Redesigning an antibody Fv against a YcfA family protein

Our target was a YcfA family protein: MPKLPAIEGDEFVKFLQKIGFEIIRTKGSHVRLKSKDGKYTTVPVHKNKILPKGLLRKIIREDLQIELNEFLRLYSDFKKGKK

The starting binder was an antibody Fv: VH: EVQLQQSGPELVQPGASVKISCKTSGYTFTKHRVHWVKQSHGKSLEWIGGINPKNGKTSYKQSFKDKATLTVDKSSSTAYMELNSLTSEDSAVYYCATYGLTYWGQGTLVTVSA VL: DILLTQSPAILSVSPGERVSFSCRASQSVYDVLHWFQQRINGSPRLLIEYASLLASGIPSRFSGSGSGTDFTLTINSVESEDIADYYCQQGLDYPFTFGSGTKLEIK

The two are predicted to dock like this:
């Protein structure tokens, strides 16, 4: 299987916003987001902390409900447009 | 408002099969997995499996792989669980849930009698 | 499979008391730990998601804390309608798993 990238929580929030999520609540380090089609996710944001790979895999599987290859394509596009 | 309405109680004999329905409303059916959970009398909750309504892909707890079959009907926004080869150990309340396990159906009592 | 151990099995308290429920995971679930209430003859009701986030419509007397393997649900002033069973559930990995529950009784 392709490897998941190392992504900090704040960068992952920016990625989610790029693909159509909006922040609806922040409590402590937890940022809760909702997409226009009603999907929810919660991302812990700690300065300079990489999201645990297990948590990232869970978010892709359950919260985004997309395949790993599609995630990697979307994330690659996000990285190219991040300037 | 998200709602899950399950089919009514079942009284069945050992060896039979049963198919429980879970009709959803108040959200886009294909955007969220439907999960199924078993609760035996006086006992904790046990996850059976889940299904992605968009593509029909399923995941099962290993102990349920040969017991349960999860399906969906997109046109009616309804999820189904079929339990086969019923024994007294299958007597339980069965729940469907969605948005992870945020919204739950009312439960379907299955009683397997000798 | 990730085992969740709840303790104690039964809590018996008077109205207005503060009560805490414990849930321990056999391995880290990060913050992907949720709490449910189930009243007699009722469906499970989500109280707390992601260890500490109060679910919609849940009274503020409920709170949750913890991360990794050690989690706590707290009711800061128990009311009679809180008579129920309480379950923790991890949503990190399949199979999803639940604790065995803690029954709250009101004297």
């Amino acid at each position: 299987m392709p490897k998941l990238p190392a992504i900090e929580g704040d960068e992952f929030v920016k990625f989610l916003q790029k693909i159509g999520f909006e922040i609806i609540r922040t409590k402590g380090s937890h940022v809760r987001l909702k997409s226009k089609d009603g999907k929810y996710t919660t991302v812990p944001v700690h300065k300079n902390k990489i999201l645990p790979k297990g948590l990232l895999r869970k978010i892709i599987r359950e919260d985004l409900q997309i395949e790993l290859n599609e995630f990697l394509r979307l994330y690659s596009d996000f990285k190219k447009g991040k300037k | 408002e998200v709602q899950l309405q399950q089919s009514g109680p079942e009284l069945v004999q050992p060896g039979a099969s049963v198919k429980i329905s879970c009709k959803t409303s108040g959200y886009t059916f294909t955007k969220h997995r439907v999960h199924w959970v078993k609760q035996s009398h006086g006992k904790s909750l046990e996850w059976i499996g889940g299904i992605n309504p968009k593509n029909g892909k399923t995941s099962y707890k290993q102990s349920f792989k040969d017991k349960a079959t999860l399906t969906v009907d997109k046109s009616s926004s309804t999820a189904y669980m079929e339990l086969n080869s019923l024994t007294s150990e299958d007597s339980a309340v069965y729940y469907c849930a969605t948005y992870g396990l945020t919204y739950w159906g009312q439960g379907t009592l299955v009683t397997v009698s000798a | 499979d990730i085992l969740l151990t709840q303790s104690p099995a039964i809590l018996s308290v008077s109205p207005g008391e503060r009560v805490s429920f414990s849930c321990r995971a056999s391995q880290s679930v990060y913050d992907v730990l949720h709490w449910f209430q189930q009243r007699i003859n009722g469906s499970p009701r989500l109280l707390i998601e992601y260890a500490s986030l109060l679910a919609s419509g849940i009274p503020s007397r409920f709170s949750g804390s913890g991360s990794g393997t050690d989690f706590t649900l707290t009711i800061n002033s128990v009311e009679s309608e809180d008579i129920a069973d309480y379950y923790c559930q991890q949503g990190l990995d399949y199979p999803f798993t639940f604790g065995s529950g803690t029954k709250l009784e009101i004297k």

I'll call its chains HC (heavy) and LC (light), each numbered sequentially. On the target, the site took in a helical stretch from Lys53 to Glu62, strand residues including His30, Lys39 and Tyr40, and loop residues such as Asp37, Pro52 and Gln65. Every structure here was predicted and every outcome computed from its interface, with nothing measured. Each step modified the baseline, the best design up to that point.

The first step was LC Y30A + L92W. Tyr30 had rested on target Pro52, while the backbone of Leu92 hydrogen-bonded to target Arg61. Per the model, binding moved sharply downward. The variant could not be placed reliably, so there were no contacts to explain why, and the starting design stayed.

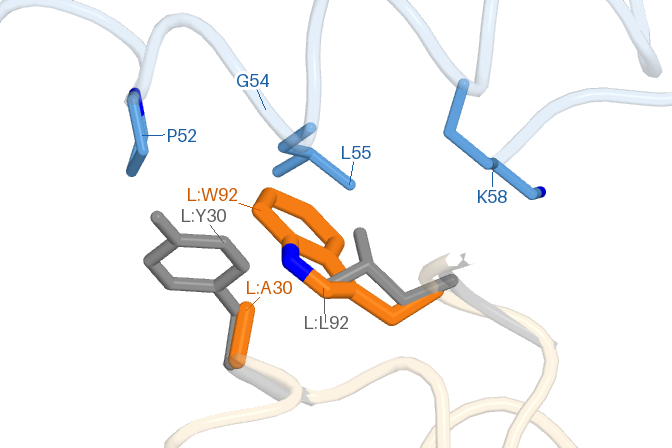
LC Y30A + L92W overlaid on the earlier pose near target Pro52 and Gly54, with old side chains gray, new ones orange and target residues blue. Throughout, dashed lines are the polar contacts of just the one model drawn; some don't hold up in repeat predictions, and the text doesn't count them.

Next came HC R33H + Y99R. Arg33 had formed a salt bridge with target Glu62 and leaned on Gln65, and Tyr99 had lain against target Tyr40. Given this pair, the model expected improved binding, and it became the baseline. His33 packed against both Glu62 and Gln65, Arg99 kept the Tyr40 contact, and HC Asn52 gained a hydrogen bond to Gln65 as HC Lys31 lost one. The compact histidine may have fitted better, though neither substitution was tested alone.

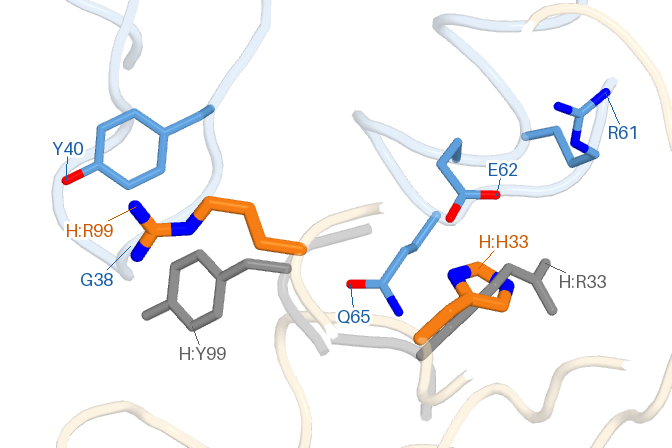
HC R33H + Y99R beside target Tyr40, Glu62 and Gln65.

Then we had LC Y30E + Y50R. Tyr30 had covered target Pro52, Gly54 and Leu55, while Tyr50 touched target Thr42 and hydrogen-bonded to Lys58. For this binder, the pair helped predicted binding and was carried forward. Glu30 hydrogen-bonded to the backbone of Gly54 and Leu55, and Arg50 bonded to the backbone of Thr42 and lay against Leu55, despite the nearby positive charge of Lys58. A helix's first turn exposes backbone NH groups, which plausibly suited the carboxylate.

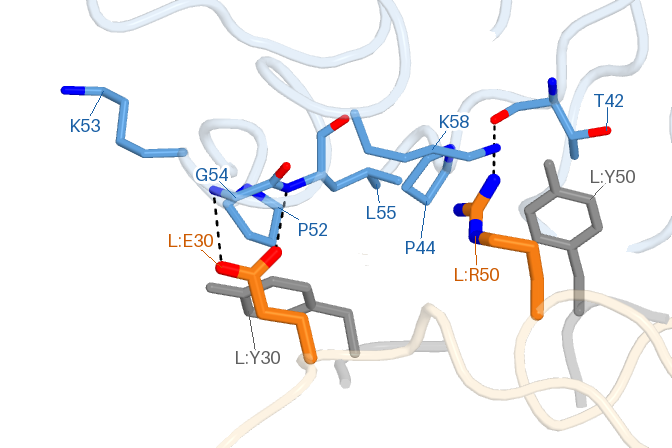
LC Y30E + Y50R among target Thr42, Gly54, Leu55 and Lys58.

The following step was HC N52Y + R99M. Asn52 had hydrogen-bonded to target Gln65, and Arg99 had sat on target Tyr40, close to Arg32. The result was modelled as a far looser binder than the baseline and was dropped. No dependable pose emerged. A bulky ring might have disrupted the Gln65 bond, but I can't separate that from the methionine's effect.

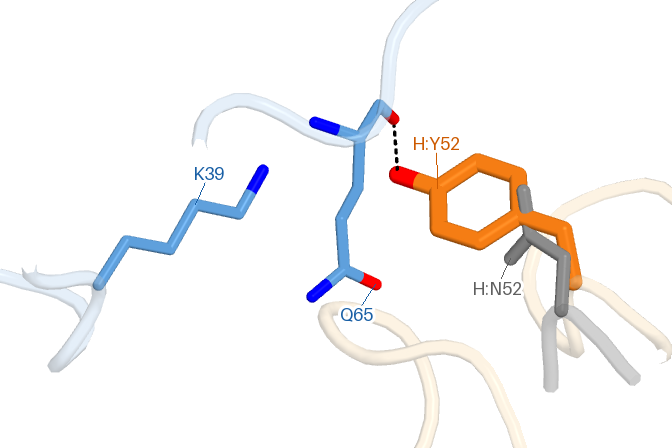
HC N52Y near target Lys39 and Gln65.

HC H35K replaced a histidine that hydrogen-bonded to target Glu62. Once it was introduced, the predicted interaction weakened greatly, so histidine stayed. Lys35 did form a salt bridge with Glu62, but HC residues 30 to 32 lost contacts with target Gln65, Lys39 and Gly38. Accommodating the longer, charged side chain probably shifted that loop, at a cost the salt bridge could not repay.

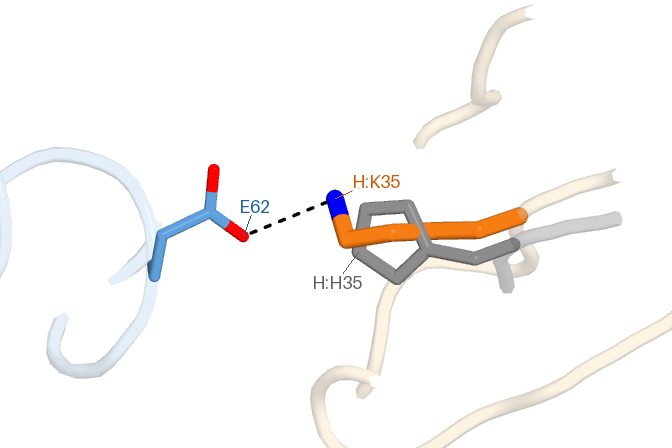
HC H35K next to target Glu62.

Next was HC T30I + LC Y94M. The backbone of Thr30 had bonded to target Gln65, while Tyr94 lay on target Arg61 and hydrogen-bonded to Glu62. Computed binding fell steeply, and the baseline held. The model found no convincing placement. Methionine cannot reproduce tyrosine's hydroxyl bond, which is one possible cause, though the isoleucine may have contributed.

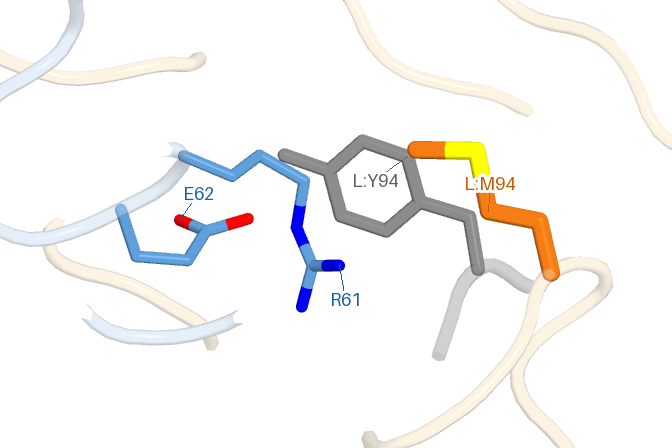
LC Y94M beside target Arg61 and Glu62.

HC R99Q revisited the arginine lying on target Tyr40 near the like-charged Arg32. Given glutamine, the model expected essentially unaltered binding, and arginine was retained. Gln99 only grazed Tyr40. Lost packing and relieved repulsion may have cancelled out, or the position may simply have contributed little.

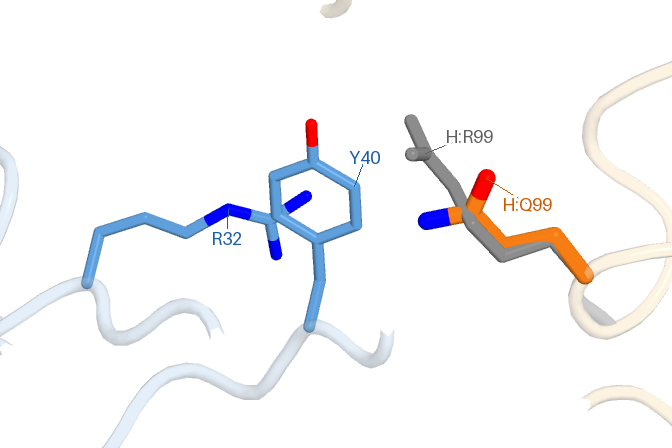
HC R99Q with target Arg32 and Tyr40.

HC K31S changed a lysine that had formed a salt bridge with target Asp37 and pressed against Lys39. This substitution helped modelled binding and joined the baseline. Ser31 hydrogen-bonded to the backbone of Asp37, and its own backbone bonded to Lys39. I'd infer that a small polar residue, making short-range bonds without adding positive charge beside a target lysine, was worth more than the salt bridge.

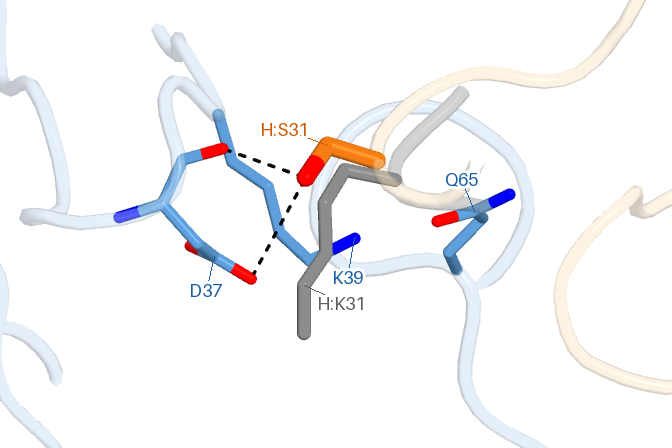
HC K31S near target Asp37, Lys39 and Gln65.

LC F96A removed a ring that had only brushed target Arg61 and Glu62. The resulting binder was predicted to be about as tight as the baseline, which kept its phenylalanine. Ala96 had no consistent contact with the target, while HC His32 and His33 gained hydrogen bonds to target Gln65 and Glu62, respectively. The ring apparently added little at the interface.

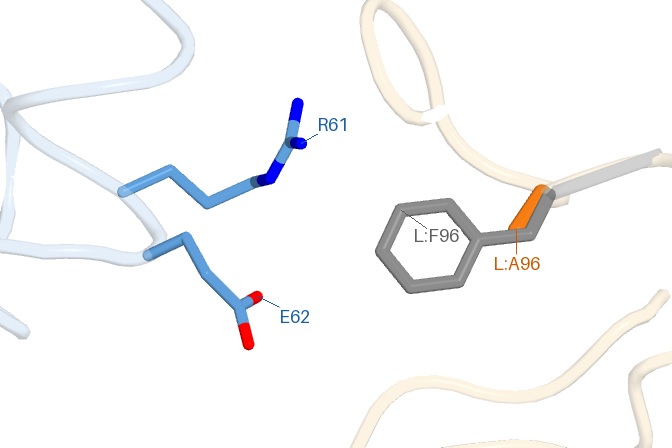
LC F96A beside target Arg61 and Glu62.

Then came LC E30V, at the glutamate bonded to the backbone of target Gly54 and Leu55. Once valine was in, the modelled interaction weakened, and glutamate stayed. Val30 touched only target Pro52, and LC Arg50 lost its contact with Leu55. New bonds to target His30 and Arg32 elsewhere did not compensate. This single substitution supports the idea that bonding to the start of the helix mattered.

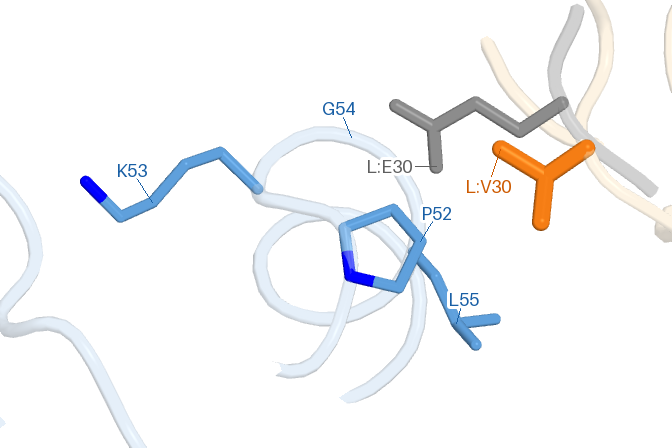
LC E30V near target Pro52, Gly54 and Leu55.

The next step was HC G100R + LC V32I. Gly100 had scarcely reached target Glu62, and Val32 had rested on target Lys58. Per the model, binding moved downward, and neither was kept. Arg100 bonded to the backbone of target Tyr40 and formed a salt bridge with Asp63, while Ile32 added contact with Leu55. Those gains don't explain the decline, although Arg100's closeness to the positive Lys58 might.

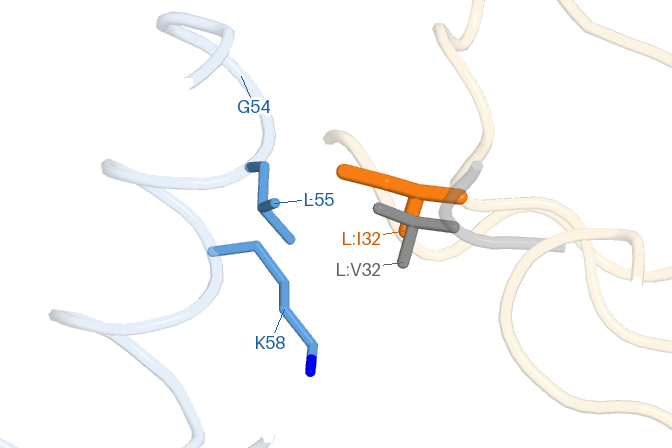
LC V32I with target Gly54, Leu55 and Lys58.

LC L53H exchanged a leucine lying against target His30. Given this substitution, the model expected diminished binding, so leucine remained. His53 kept the packing and added a hydrogen bond to His30, leaving no obvious explanation in the contacts. Perhaps stripping water from a polar ring cost more than the bond returned.

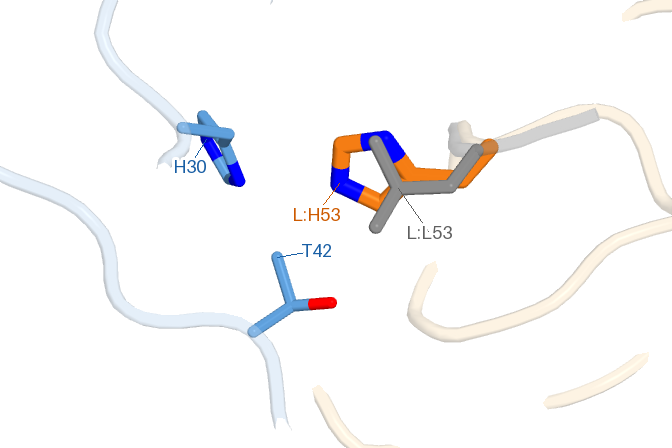
LC L53H beside target His30 and Thr42.

HC H32N + LC R50K followed. His32 had bonded to the backbone of target Gly38, and Arg50 to that of Thr42 while touching Leu55. The pair hindered predicted binding and was set aside. Asn32 preserved the Gly38 bond, but Lys50 merely skimmed target Thr42, Pro44 and Leu55. That suggests arginine's reach and broad bonding group were missed, though the step didn't isolate it.

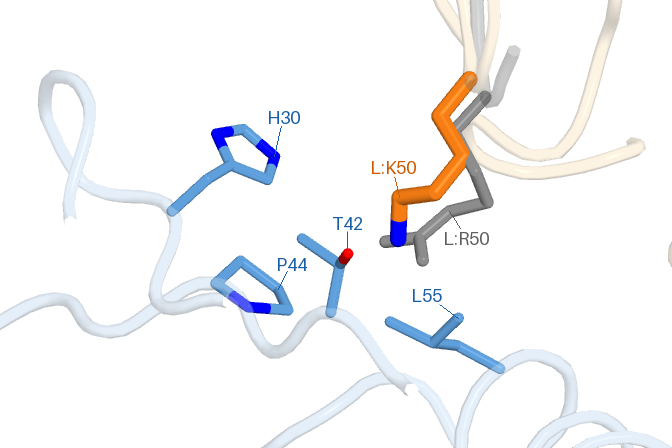
LC R50K among target Thr42, Pro44 and Leu55.

Then we had LC L53I + L92W. Leu53 had contacted target His30, and Leu92 had lain on target Gly54 with its backbone bonded to Arg61. The computed result was a far looser binder, and the baseline stood. Its pose was too uncertain to interpret. Both variants containing Trp92 behaved this way, hinting that the ring was too large, but each carried a second substitution.

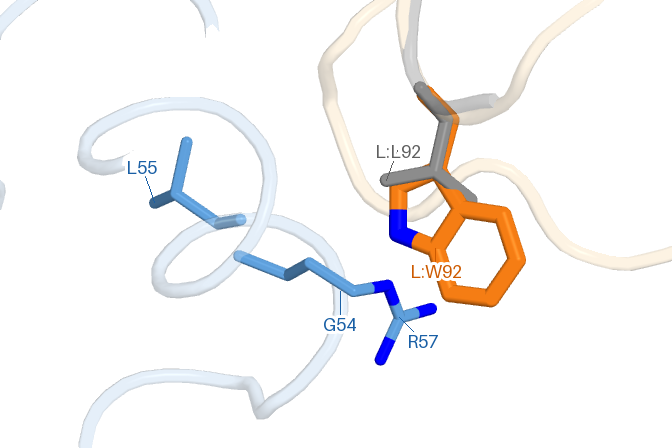
LC L92W overlaid on the earlier pose near target Gly54, Leu55 and Arg57.

Next came HC S31F + LC Y94R. Ser31 had bonded to target Asp37 and Lys39, and Tyr94 had engaged target Arg61 and Glu62. Once these were introduced, the predicted interaction weakened greatly, and both were discarded. Phe31 lay on Asp37 without serine's bonds, its backbone bonding to target Gln65 instead. Arg94 formed a salt bridge with Glu62 but sat near the positive Arg61, and HC His35, HC Asn52 and LC Gly91 lost hydrogen bonds. Bulk, repulsion or both probably unsettled the surrounding network.

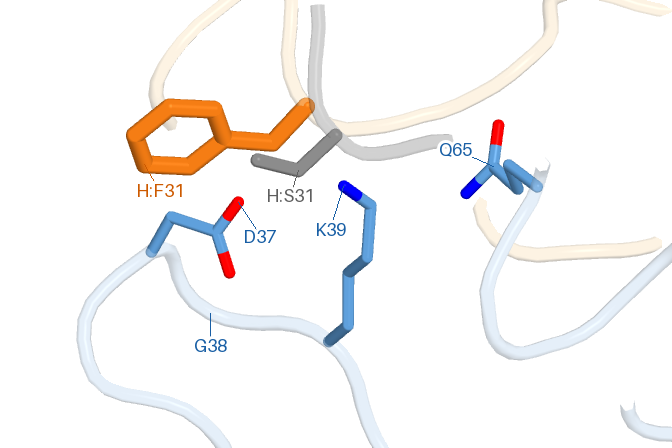
HC S31F near target Asp37, Lys39 and Gln65.

The best design overall therefore carried HC K31S + R33H + Y99R and LC Y30E + Y50R, and was predicted to bind far better than the start, with a confidently modelled interface. Here is its sequence: VH: EVQLQQSGPELVQPGASVKISCKTSGYTFTSHHVHWVKQSHGKSLEWIGGINPKNGKTSYKQSFKDKATLTVDKSSSTAYMELNSLTSEDSAVYYCATRGLTYWGQGTLVTVSA VL: DILLTQSPAILSVSPGERVSFSCRASQSVEDVLHWFQQRINGSPRLLIERASLLASGIPSRFSGSGSGTDFTLTINSVESEDIADYYCQQGLDYPFTFGSGTKLEIK

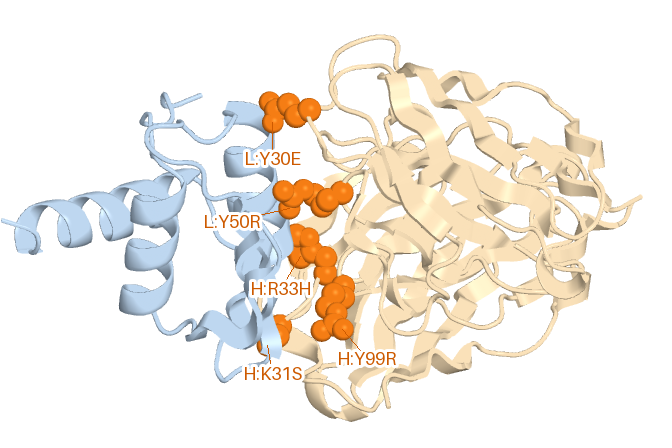
The whole final complex, with the target pale blue, the binder pale orange and side chains that differ from the start as orange spheres.

So what did this target want? The predictions favored hydrogen bonds to its backbone, most clearly from a glutamate at LC 30, facing target Gly54 and Leu55, and a small polar serine at HC 31, facing Asp37. Arginine at LC 50 and histidine at HC 33 also appeared to fit, though only paired substitutions support them. Around target Arg61, Glu62 and Gln65, the model favored keeping HC His35 and, less certainly, HC Asn52 and LC Tyr94, all typically neutral and able to hydrogen-bond. It preferred leucine to histidine at LC 53, while HC 99 tolerated glutamine and LC 96 alanine.

The predictions argued for caution with large rings at HC 31, HC 52 and LC 92, and against adding positive charge just to reach target Glu62 or Asp63. Each variant that did so gained its salt bridge and was still predicted to bind less well.